# Editing a nanobody against chloramphenicol acetyltransferase

The target is a chloramphenicol acetyltransferase from an Acidobacteriota bacterium, a member of an enzyme family known for inactivating the antibiotic chloramphenicol. The site is a patch where helices meet strands and their adjoining loops, and the binder is a 115-residue nanobody.

Target sequence: MLTLSLARSLPPAPMCGKMQVMAYQRINLDTWPRRPHFDLFDKMAHPWLDICCSVDATSAWAICRTPNGPSFSAASLFLAIGAVNSVEQLRMRIRDNEVIVHDKVHVGSTILRDDETFGFGFITASEDFQVFAAAYAVEFDRIRIQKAELVDRDNDDVIHFSVVPWLSFTGIGHPRDRNSLYSVPKIVIGKCHLQESRWKIPVALSAHHGLVDGLHAARFFDHLQQRLDQAATLLAS

Starting nanobody: QVQLQESGGGLVQAGGSLRLSCAASGSDFDLLLLTWYRQAPGKQREWVATMVSDSLKLYASSVEGRFTLSRDNAKNTVYLQMNSLKPEDTAVYYCNLETEDDDYWGQGTQVTVSS

Predicted structure:
């Protein structure tokens, strides 16, 4: 009987250079109303917009705390990546003096190991939480149990997530380098803490300001809050 | 500091009803995740129900449809209405409030359902 393990049965990772199915569209820079803003910010040394908000995770926290409830980390990533995918500008990337918009972006997340190092996991976005949680569990096992090597990934159809469950931070900064992943947004999810009888988490968004304005960040936080409020429905699927 | 006091337990025949109360000493009661647990002799403590808000109440599958949470903010009290009681519901019922560092527990109230 052939055993189909996800790791063993996957096609070779470098399908790079082969014709891709169109999973993104190019922005026509000549007709893009934000072209002047993009040009202004892309020339800056530090063109990042950094926003941290406290969001109300009470419903999601309560569900995850029931017997057989899901991992709060898995639930948080699922709710957040759905909010990301609902905001077009967070799916935009800069490539070789072009701007593209991915149809869908996925989770690239740190996963902590018992030796206090971390690995990078990749989890495909899904609107079905059971599908997402199963994929998260596979990556968690690969990184934490099998201790897969730290590997640089070069795909930009992701958000770079960090889960920092030790801090109820009020702001956070990131080291960044100008490489092919330059325009990938970063999202940090902090420690769930009790404030005024509500369980809150700090969430930080860092994005290229040539692509993302405060309005787009506000949409992300509004959509994230809506998904957190609907956790009973969304996490039951 | 929070203090919790359960009341309303007693002896009831199968099919009967009881209403348990958990009174909390403290400030606003609105959004504390007050939870009911129960423990039968020789068994592990079992989650029963959680009051998340007026619009979100969570129940264990063994009690859903029979037990109903409600609250009275003026009295800082959460109620557990228990209908269609079964002998399997016999246990000491505890209320609990979780905080970041500590849990607060009541002393418990005995519920006995005779067949």
């Amino acid at each position: 009987m052939l055993t189909l393990s996800l790791a063993r049965s996957l096609p070779p990772a470098p399908m790079c250079g082969k014709m891709q199915v169109m999973a993104y569209q190019r922005i026509n820079l000549d007709t893009w109303p934000r072209r002047p803003h993009f040009d202004l910010f892309d020339k800056m040394a530090h063109p990042w917009l950094d926003i941290c908000c406290s969001v109300d995770a009470t419903s999601a926290w309560a569900i995850c705390r029931t017997p057989n409830g899901p991992s709060f980390s898995a639930a948080s990533l699922f709710l957040a990546i759905g909010a990301v995918n609902s905001v077009e500008q967070l799916r935009m990337r800069i490539r070789d003096n072009e701007v593209i918009v991915h149809d869908k972006v996925h989770v690239g997340s740190t996963i902590l190991r018992d030796d206090e190092t971390f690995g990078f996991g990749f989890i495909t976005a899904s609107e079905d939480f059971q599908v997402f949680a199963a994929a998260y569990a596979v990556e968690f096992d690969r990184i934490r149990i099998q201790k897969a090597e730290l590997v640089d990934r070069d795909n930009d159809d992701v958000i770079h997530f960090s889960v920092v469950p030790w801090l109820s931070f009020t702001g956070i900064g990131h080291p960044r380098d100008r490489n092919s992943l330059y325009s990938v947004p970063k999202i940090v999810i902090g420690k769930c803490h009790l404030q005024e009888s509500r369980w809150k988490i700090p969430v930080a968004l860092s994005a290229h300001h040539g692509l993302v304005d405060g309005l787009h960040a506000a949409r992300f936080f509004d959509h994230l809050q809506q998904r957190l409020d609907q956790a009973a429905t969304l996490l039951a699927s | 500091q929070v203090q919790l006091q359960e009341s309303g337990g007693g002896l009831v025949q199968a099919g009967g009803s009881l209403r348990l109360s958990c009174a909390a000493s403290g400030s606003d009661f609105d959004l504390l995740l007050l939870t009911w647990y129960r423990q039968a002799p020789g068994k592990q403590r079992e989650w029963v129900a959680t009051m998340v808000s007026d619009s979100l109440k969570l129940y264990a599958s063994s009690v859903e449809g029979r037990f109903t949470l409600s609250r009275d903010n003026a009295k800082n009290t959460v109620y557990l209405q228990m209908n269609s009681l079964k002998p399997e519901d016999t246990a000491v019922y505890y209320c609990n409030l979780e905080t970041e560092d500590d849990d607060y527990w009541g002393q418990g109230t005995q519920v006995t359902v005779s067949s």

Residues are numbered sequentially along each chain, not by an antibody scheme. All structures and effects on binding described here are computed, not measured in a laboratory.

On the target, one side of the site runs from Thr58 to Pro67 and is mostly helical, with Ala232 nearby. The other is a strand-and-loop segment from His193 to Trp199. The nanobody meets them with its binding loops (CDR1, CDR2 and CDR3) and with framework residue Trp47, which rests on target Thr66 and Pro67.

Each step edits the parent, meaning the best design so far, and is compared with it.

## Lys57Gln

Does Lys57Gln improve predicted binding to the target? No, it is roughly neutral.

Binder position 57 lies in CDR2, and neither lysine nor glutamine keeps up a contact with the target there. The lost positive charge apparently has no partner to miss. The parent keeps Lys57.

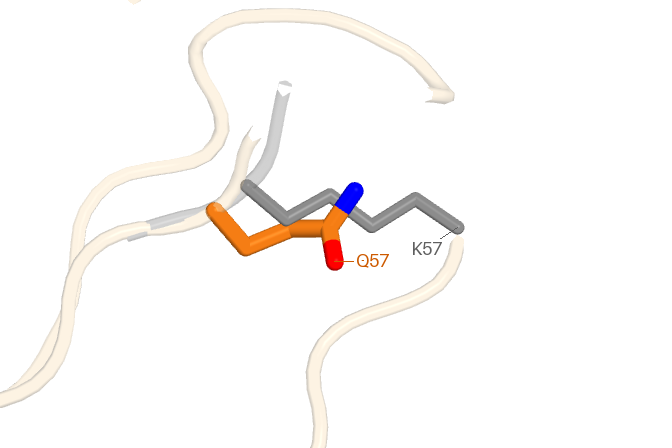
Lys57Gln, with the old side chain gray and the new one orange; target residues, blue in the close-ups, are too far away to appear here. The close-ups each come from a single predicted structure, whose polar contacts are dashed; only those that persist from model to model count as bonds in the text.

## Leu31Glu, Leu33Ile, Glu98Trp and Glu100Leu

With Leu31Glu, Leu33Ile, Glu98Trp and Glu100Leu together, is predicted binding stronger or weaker? Much weaker.

In the parent's CDR1, Leu31 lies against target Arg198, and Leu33 against target Thr58, Ala62 and Trp199. In CDR3, Glu98 forms a salt bridge with target Arg65, while Glu100 meets target His193, Leu194 and Trp199 and hydrogen-bonds to the Leu194 backbone.

The variant cannot be placed reliably on the target. Its new CDR3 side chains cannot reproduce the glutamates' polar interactions, but with four simultaneous edits, none can be singled out. All are discarded.

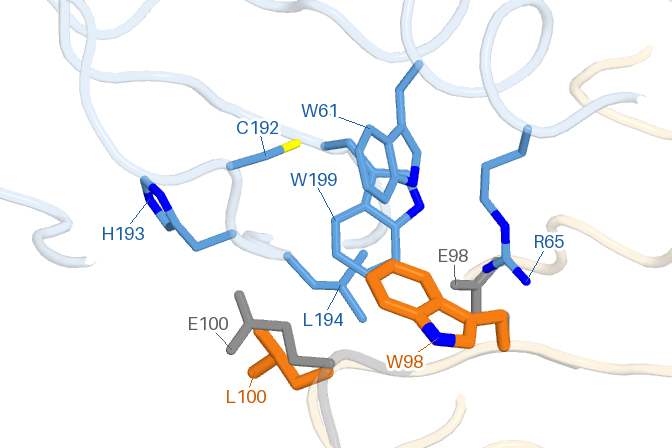
Glu100Leu and Glu98Trp beside target Trp61, Arg65, His193, Leu194 and Trp199.

## Glu98Pro

Does Glu98Pro improve or worsen modelled binding? It improves it greatly.

Binder Glu98 gives up its salt bridge with target Arg65, and the proline instead nestles against target Trp61 and Arg65. Binder Asp103 takes over the salt bridge, and binder Leu33 also gains contact with Trp61.

Proline's compact, nonpolar ring suits an aromatic neighbor, and its restricted backbone may steady CDR3. The exchange probably costs little because the arginine still finds an acidic partner. This variant becomes the parent.

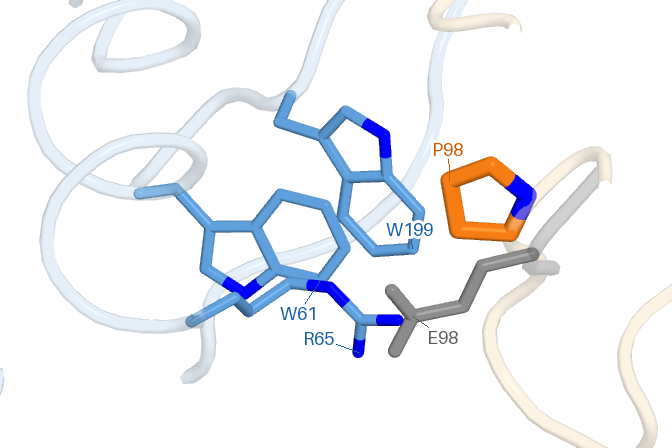
Glu98Pro with target Trp61, Arg65 and Trp199.

## Leu33Ala

Does Leu33Ala leave the predicted affinity intact? No, it drops sharply.

Binder Leu33 reaches target Thr58, Trp61 and Trp199, linking the two sides of the site. Alanine retains only the Trp61 contact. A methyl group seems too short to fill the space between these residues, so less nonpolar surface is buried. Leu33 stays.

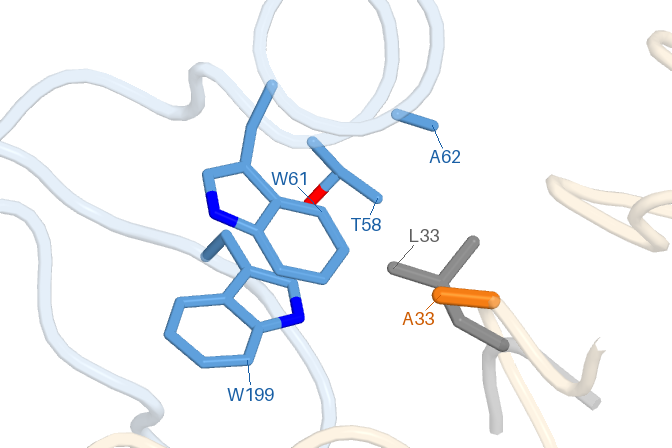
Leu33Ala among target Thr58, Trp61, Ala62 and Trp199.

## Leu33Phe

Is Leu33Phe expected to improve binding? No, it makes binding far worse.

Where the binder's leucine fits against target Thr58, Trp61 and Trp199, phenylalanine leaves the complex with no dependable arrangement. Its broad, rigid ring is probably too much for the space. Taken with the alanine result, this suggests that size and shape matter here as well as hydrophobicity. The parent is unchanged.

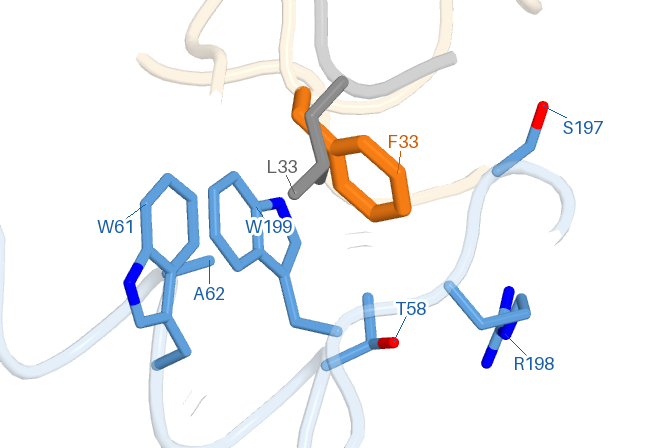
Leu33Phe with target Thr58, Trp61, Ala62 and Ser197 through Trp199.

## Leu56Ile

Which word fits the Leu56Ile variant's predicted binding, stronger or weaker? Weaker, by a wide margin.

Both side chains at this CDR2 position touch target Ala232, and the variant even adds a contact between binder Val52 and target Ser59. The contacts therefore do not explain the loss. Isoleucine branches closer to the backbone and might strain the loop, but that is conjecture. Leu56 is retained.

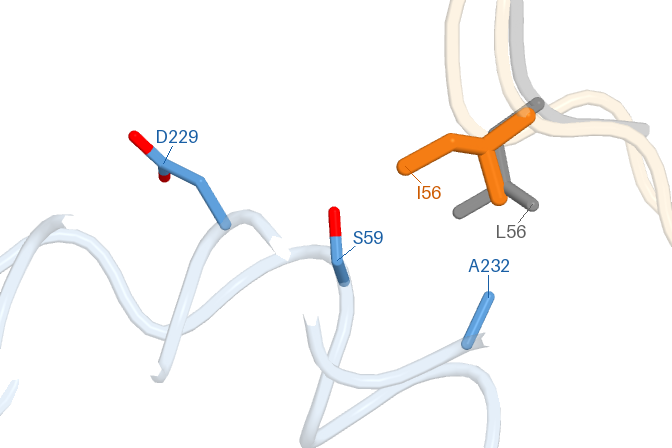
Leu56Ile near target Ser59, Asp229 and Ala232.

## Pro98Tyr

Is Pro98Tyr predicted to help or harm binding? It harms it severely.

Binder Pro98 sits against target Trp61 and Arg65, whereas the tyrosine variant has no clear binding position. An aromatic ring can pair well with tryptophan or arginine, but it needs room. Tyrosine likely crowds this spot, and it also removes proline's backbone constraint. The edit is dropped.

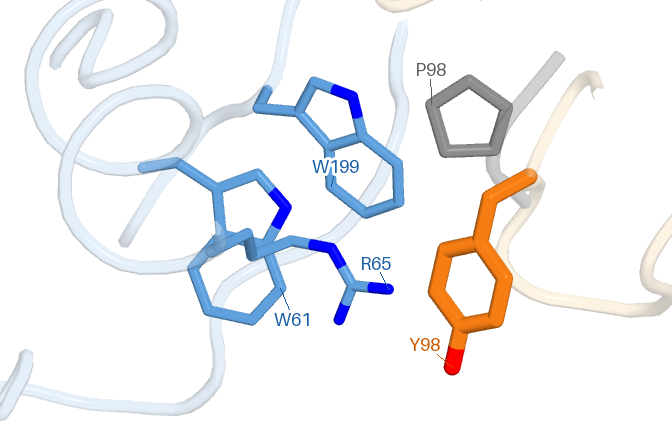
Pro98Tyr beside target Trp61, Arg65 and Trp199.

## Asp28Thr, Leu31Glu, Val52Tyr and Thr99Leu

Does predicted affinity hold up under Asp28Thr, Leu31Glu, Val52Tyr and Thr99Leu? No, it falls steeply.

In the parent, binder Asp28 grazes target Ser197, and binder Thr99 brushes target Leu194 and Trp199. Binder Leu31 by now has no lasting contact. The firmest contact in this group is CDR2's Val52 against target Ala62.

The variant's placement is too uncertain to assign new contacts. A bulky tyrosine facing the target helix could obstruct the fit, although the other edits may contribute just as much. None is carried forward.

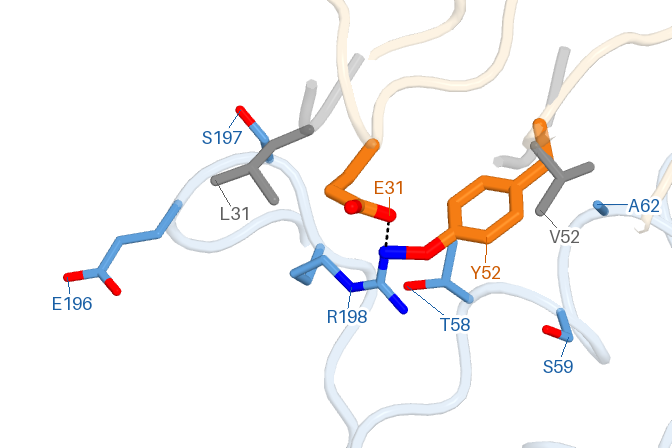
Val52Tyr and Leu31Glu with target Thr58, Ser59, Ala62 and Glu196 through Arg198.

## Asp28Leu, Leu31Glu, Leu32His and Leu56Gln

Do Asp28Leu, Leu31Glu, Leu32His and Leu56Gln improve computed binding? No, they make it worse.

Several new contacts look attractive. Binder Glu31 forms a salt bridge with target Arg198, and binder His32 hydrogen-bonds to target Ser197, which the leucine only skimmed. Binder Gln56 trades the leucine's contact with target Ala232 for a hydrogen bond to target Ser59. Meanwhile, binder position 28 loses its faint touch on Ser197.

Polar groups must shed water to pair up, so new bonds need not bring a net gain. Losing Leu56 may also matter, given the isoleucine result, but these edits cannot be separated. The parent stands.

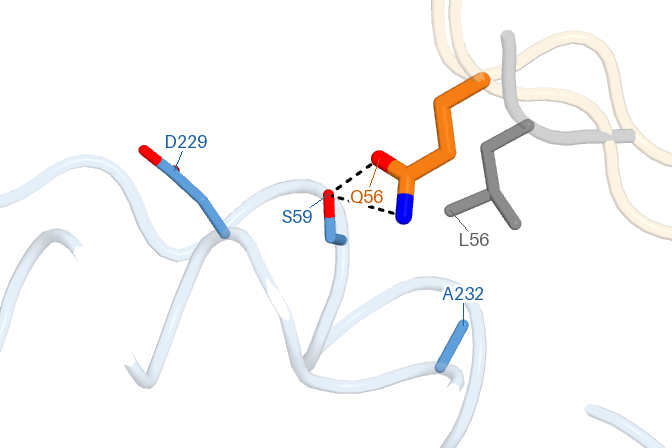
Leu56Gln near target Ser59, Asp229 and Ala232.

## Leu58Pro

Does Leu58Pro give stronger or weaker binding in the prediction? Far weaker.

Binder Leu58, in CDR2, covers Ala62 and Ile63 on the target helix. With proline, no convincing complex emerges. Proline lacks both leucine's reach and a backbone NH, so it may lose this nonpolar contact and distort the nanobody locally. Leu58 remains.

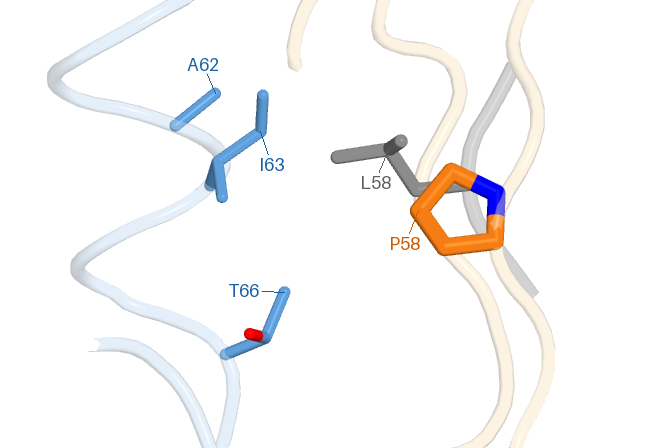
Leu58Pro facing target Ala62, Ile63 and Thr66.

## Pro98Arg

Does Pro98Arg improve or worsen predicted binding? It worsens it greatly.

The binder proline's fit against target Trp61 and Arg65 gives way to an unresolved binding arrangement. Arginine would bring a long, positive side chain next to the positive Arg65. Repulsion is plausible, but glutamate and tyrosine also fall well short of proline, pointing to a broader preference for its compact ring. Pro98 stays.

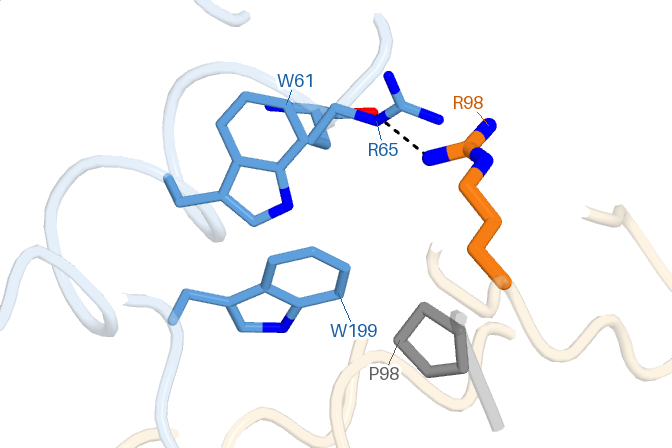
Pro98Arg with target Trp61, Arg65 and Trp199.

## Phe29Ser, Asp30Arg, Leu32Thr and Thr99Gly

Do Phe29Ser, Asp30Arg, Leu32Thr and Thr99Gly leave the expected affinity unchanged? No, it increases.

Binder Arg30 reaches target Leu194 and Ser197, where the shorter aspartate had no stable contact. Binder Thr32 lightly touches target Thr58 and Arg198 as well as Ser197, which leucine already grazed. Binder position 29 has no persistent contact before or after. In CDR3, Gly99 keeps the threonine's slight contact with target Trp199 but loses that with Leu194.

CDR1 may now fit the target's loop better, though no single edit can take the credit. All four pass into the new parent.

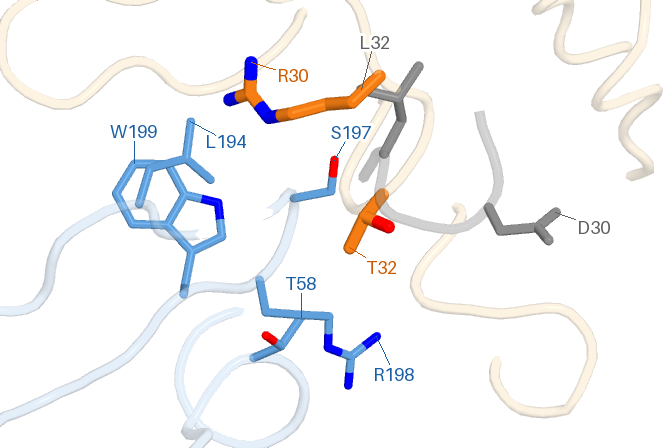
Leu32Thr and Asp30Arg with target Thr58, Leu194, Ser197, Arg198 and Trp199.

## Ser53Asp

Does Ser53Asp improve modelled binding to the target? Yes.

Binder Ser53, in CDR2, has no regular partner on the target, while aspartate forms a salt bridge with target Arg198. Binder Thr32 also settles more firmly against target Ser197 and Arg198, and binder Val52 moves from target Ala62 to Thr58. Binder Leu33 loses target Trp199, and binder Leu58 loses Ala62.

The new charge pair, perhaps helped by the closer fit of Thr32, appears to outweigh these losses. Asp53 joins the parent.

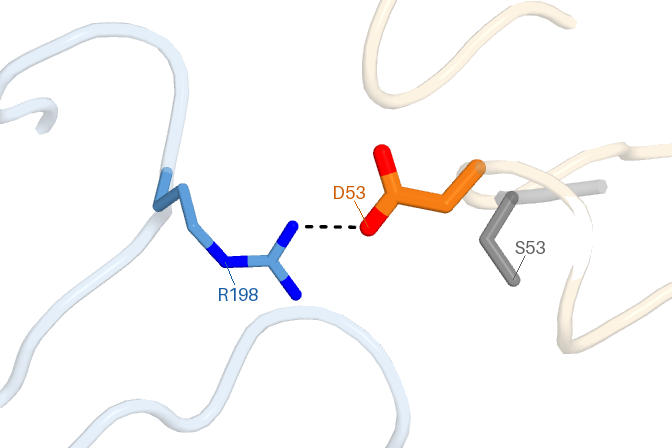
Ser53Asp and target Arg198.

## Arg30Pro, Asp53Ser, Asn96Pro and Gly99Glu

With Arg30Pro, Asp53Ser, Asn96Pro and Gly99Glu, is predicted binding stronger or weaker? Much weaker.

Binder Pro30 only brushes target Ser197, where arginine made firm contact, and binder Ser53 forfeits the salt bridge to target Arg198. In CDR3, Pro96 loses the asparagine's slight touch on target Arg65, and Glu99 grazes target Trp199 just as glycine did.

Other binder residues change partners on the target: Leu33 shifts from Trp61 to Trp199, Val52 from Thr58 to Ala62, and Leu56 from Ile63 to Ala232. Undoing the beneficial Ser53Asp probably explains part of the loss, while the other edits' shares are unknown. The parent is kept.

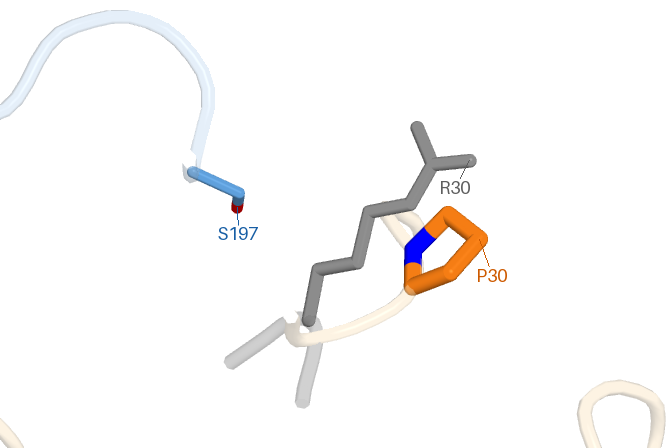
Arg30Pro beside target Ser197.

## The final design

The best design overall carries Phe29Ser, Asp30Arg, Leu32Thr, Ser53Asp, Glu98Pro and Thr99Gly. It is predicted to bind far better than the starting nanobody, with a confidently modelled interface.

Final sequence: QVQLQESGGGLVQAGGSLRLSCAASGSDSRLTLLTWYRQAPGKQREWVATMVDDSLKLYASSVEGRFTLSRDNAKNTVYLQMNSLKPEDTAVYYCNLPGEDDDYWGQGTQVTVSS

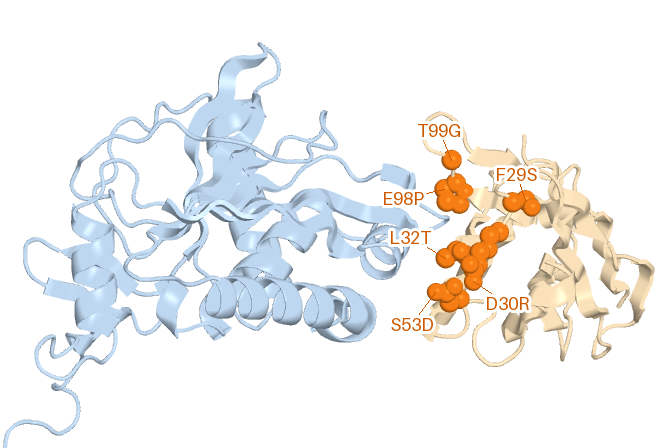
The final complex, with the target pale blue, the binder pale orange and side chains that differ from the start as orange spheres.

## What this target wants from a binder

The predictions favor closely fitted nonpolar side chains along the target helix. In the final model, binder Pro98 meets target Trp61, Arg65 and Trp199, and binder Leu33 meets target Trp61 and Ala62. Binder Val52, Leu56 and Leu58 cover target Thr58, Ser59 and Ile63, with the never-edited Trp47 on target Thr66 and Pro67.

Around these, the predictions favor acidic partners for the target's arginines: binder Asp53 for Arg198 and binder Asp103 for Arg65. Binder Thr32 hydrogen-bonds to target Ser197, with binder Arg30 alongside, and binder Glu100 bonds to the backbone of target Leu194. Of these polar residues, only Asp53 is tested alone.

On the binder, the predictions argue against shrinking or enlarging Leu33, swapping Pro98 for a large or charged residue, and placing isoleucine at 56 or proline at 58. They also caution against judging an edit by its added contacts, since a variant can gain hydrogen bonds and a salt bridge and still fare worse.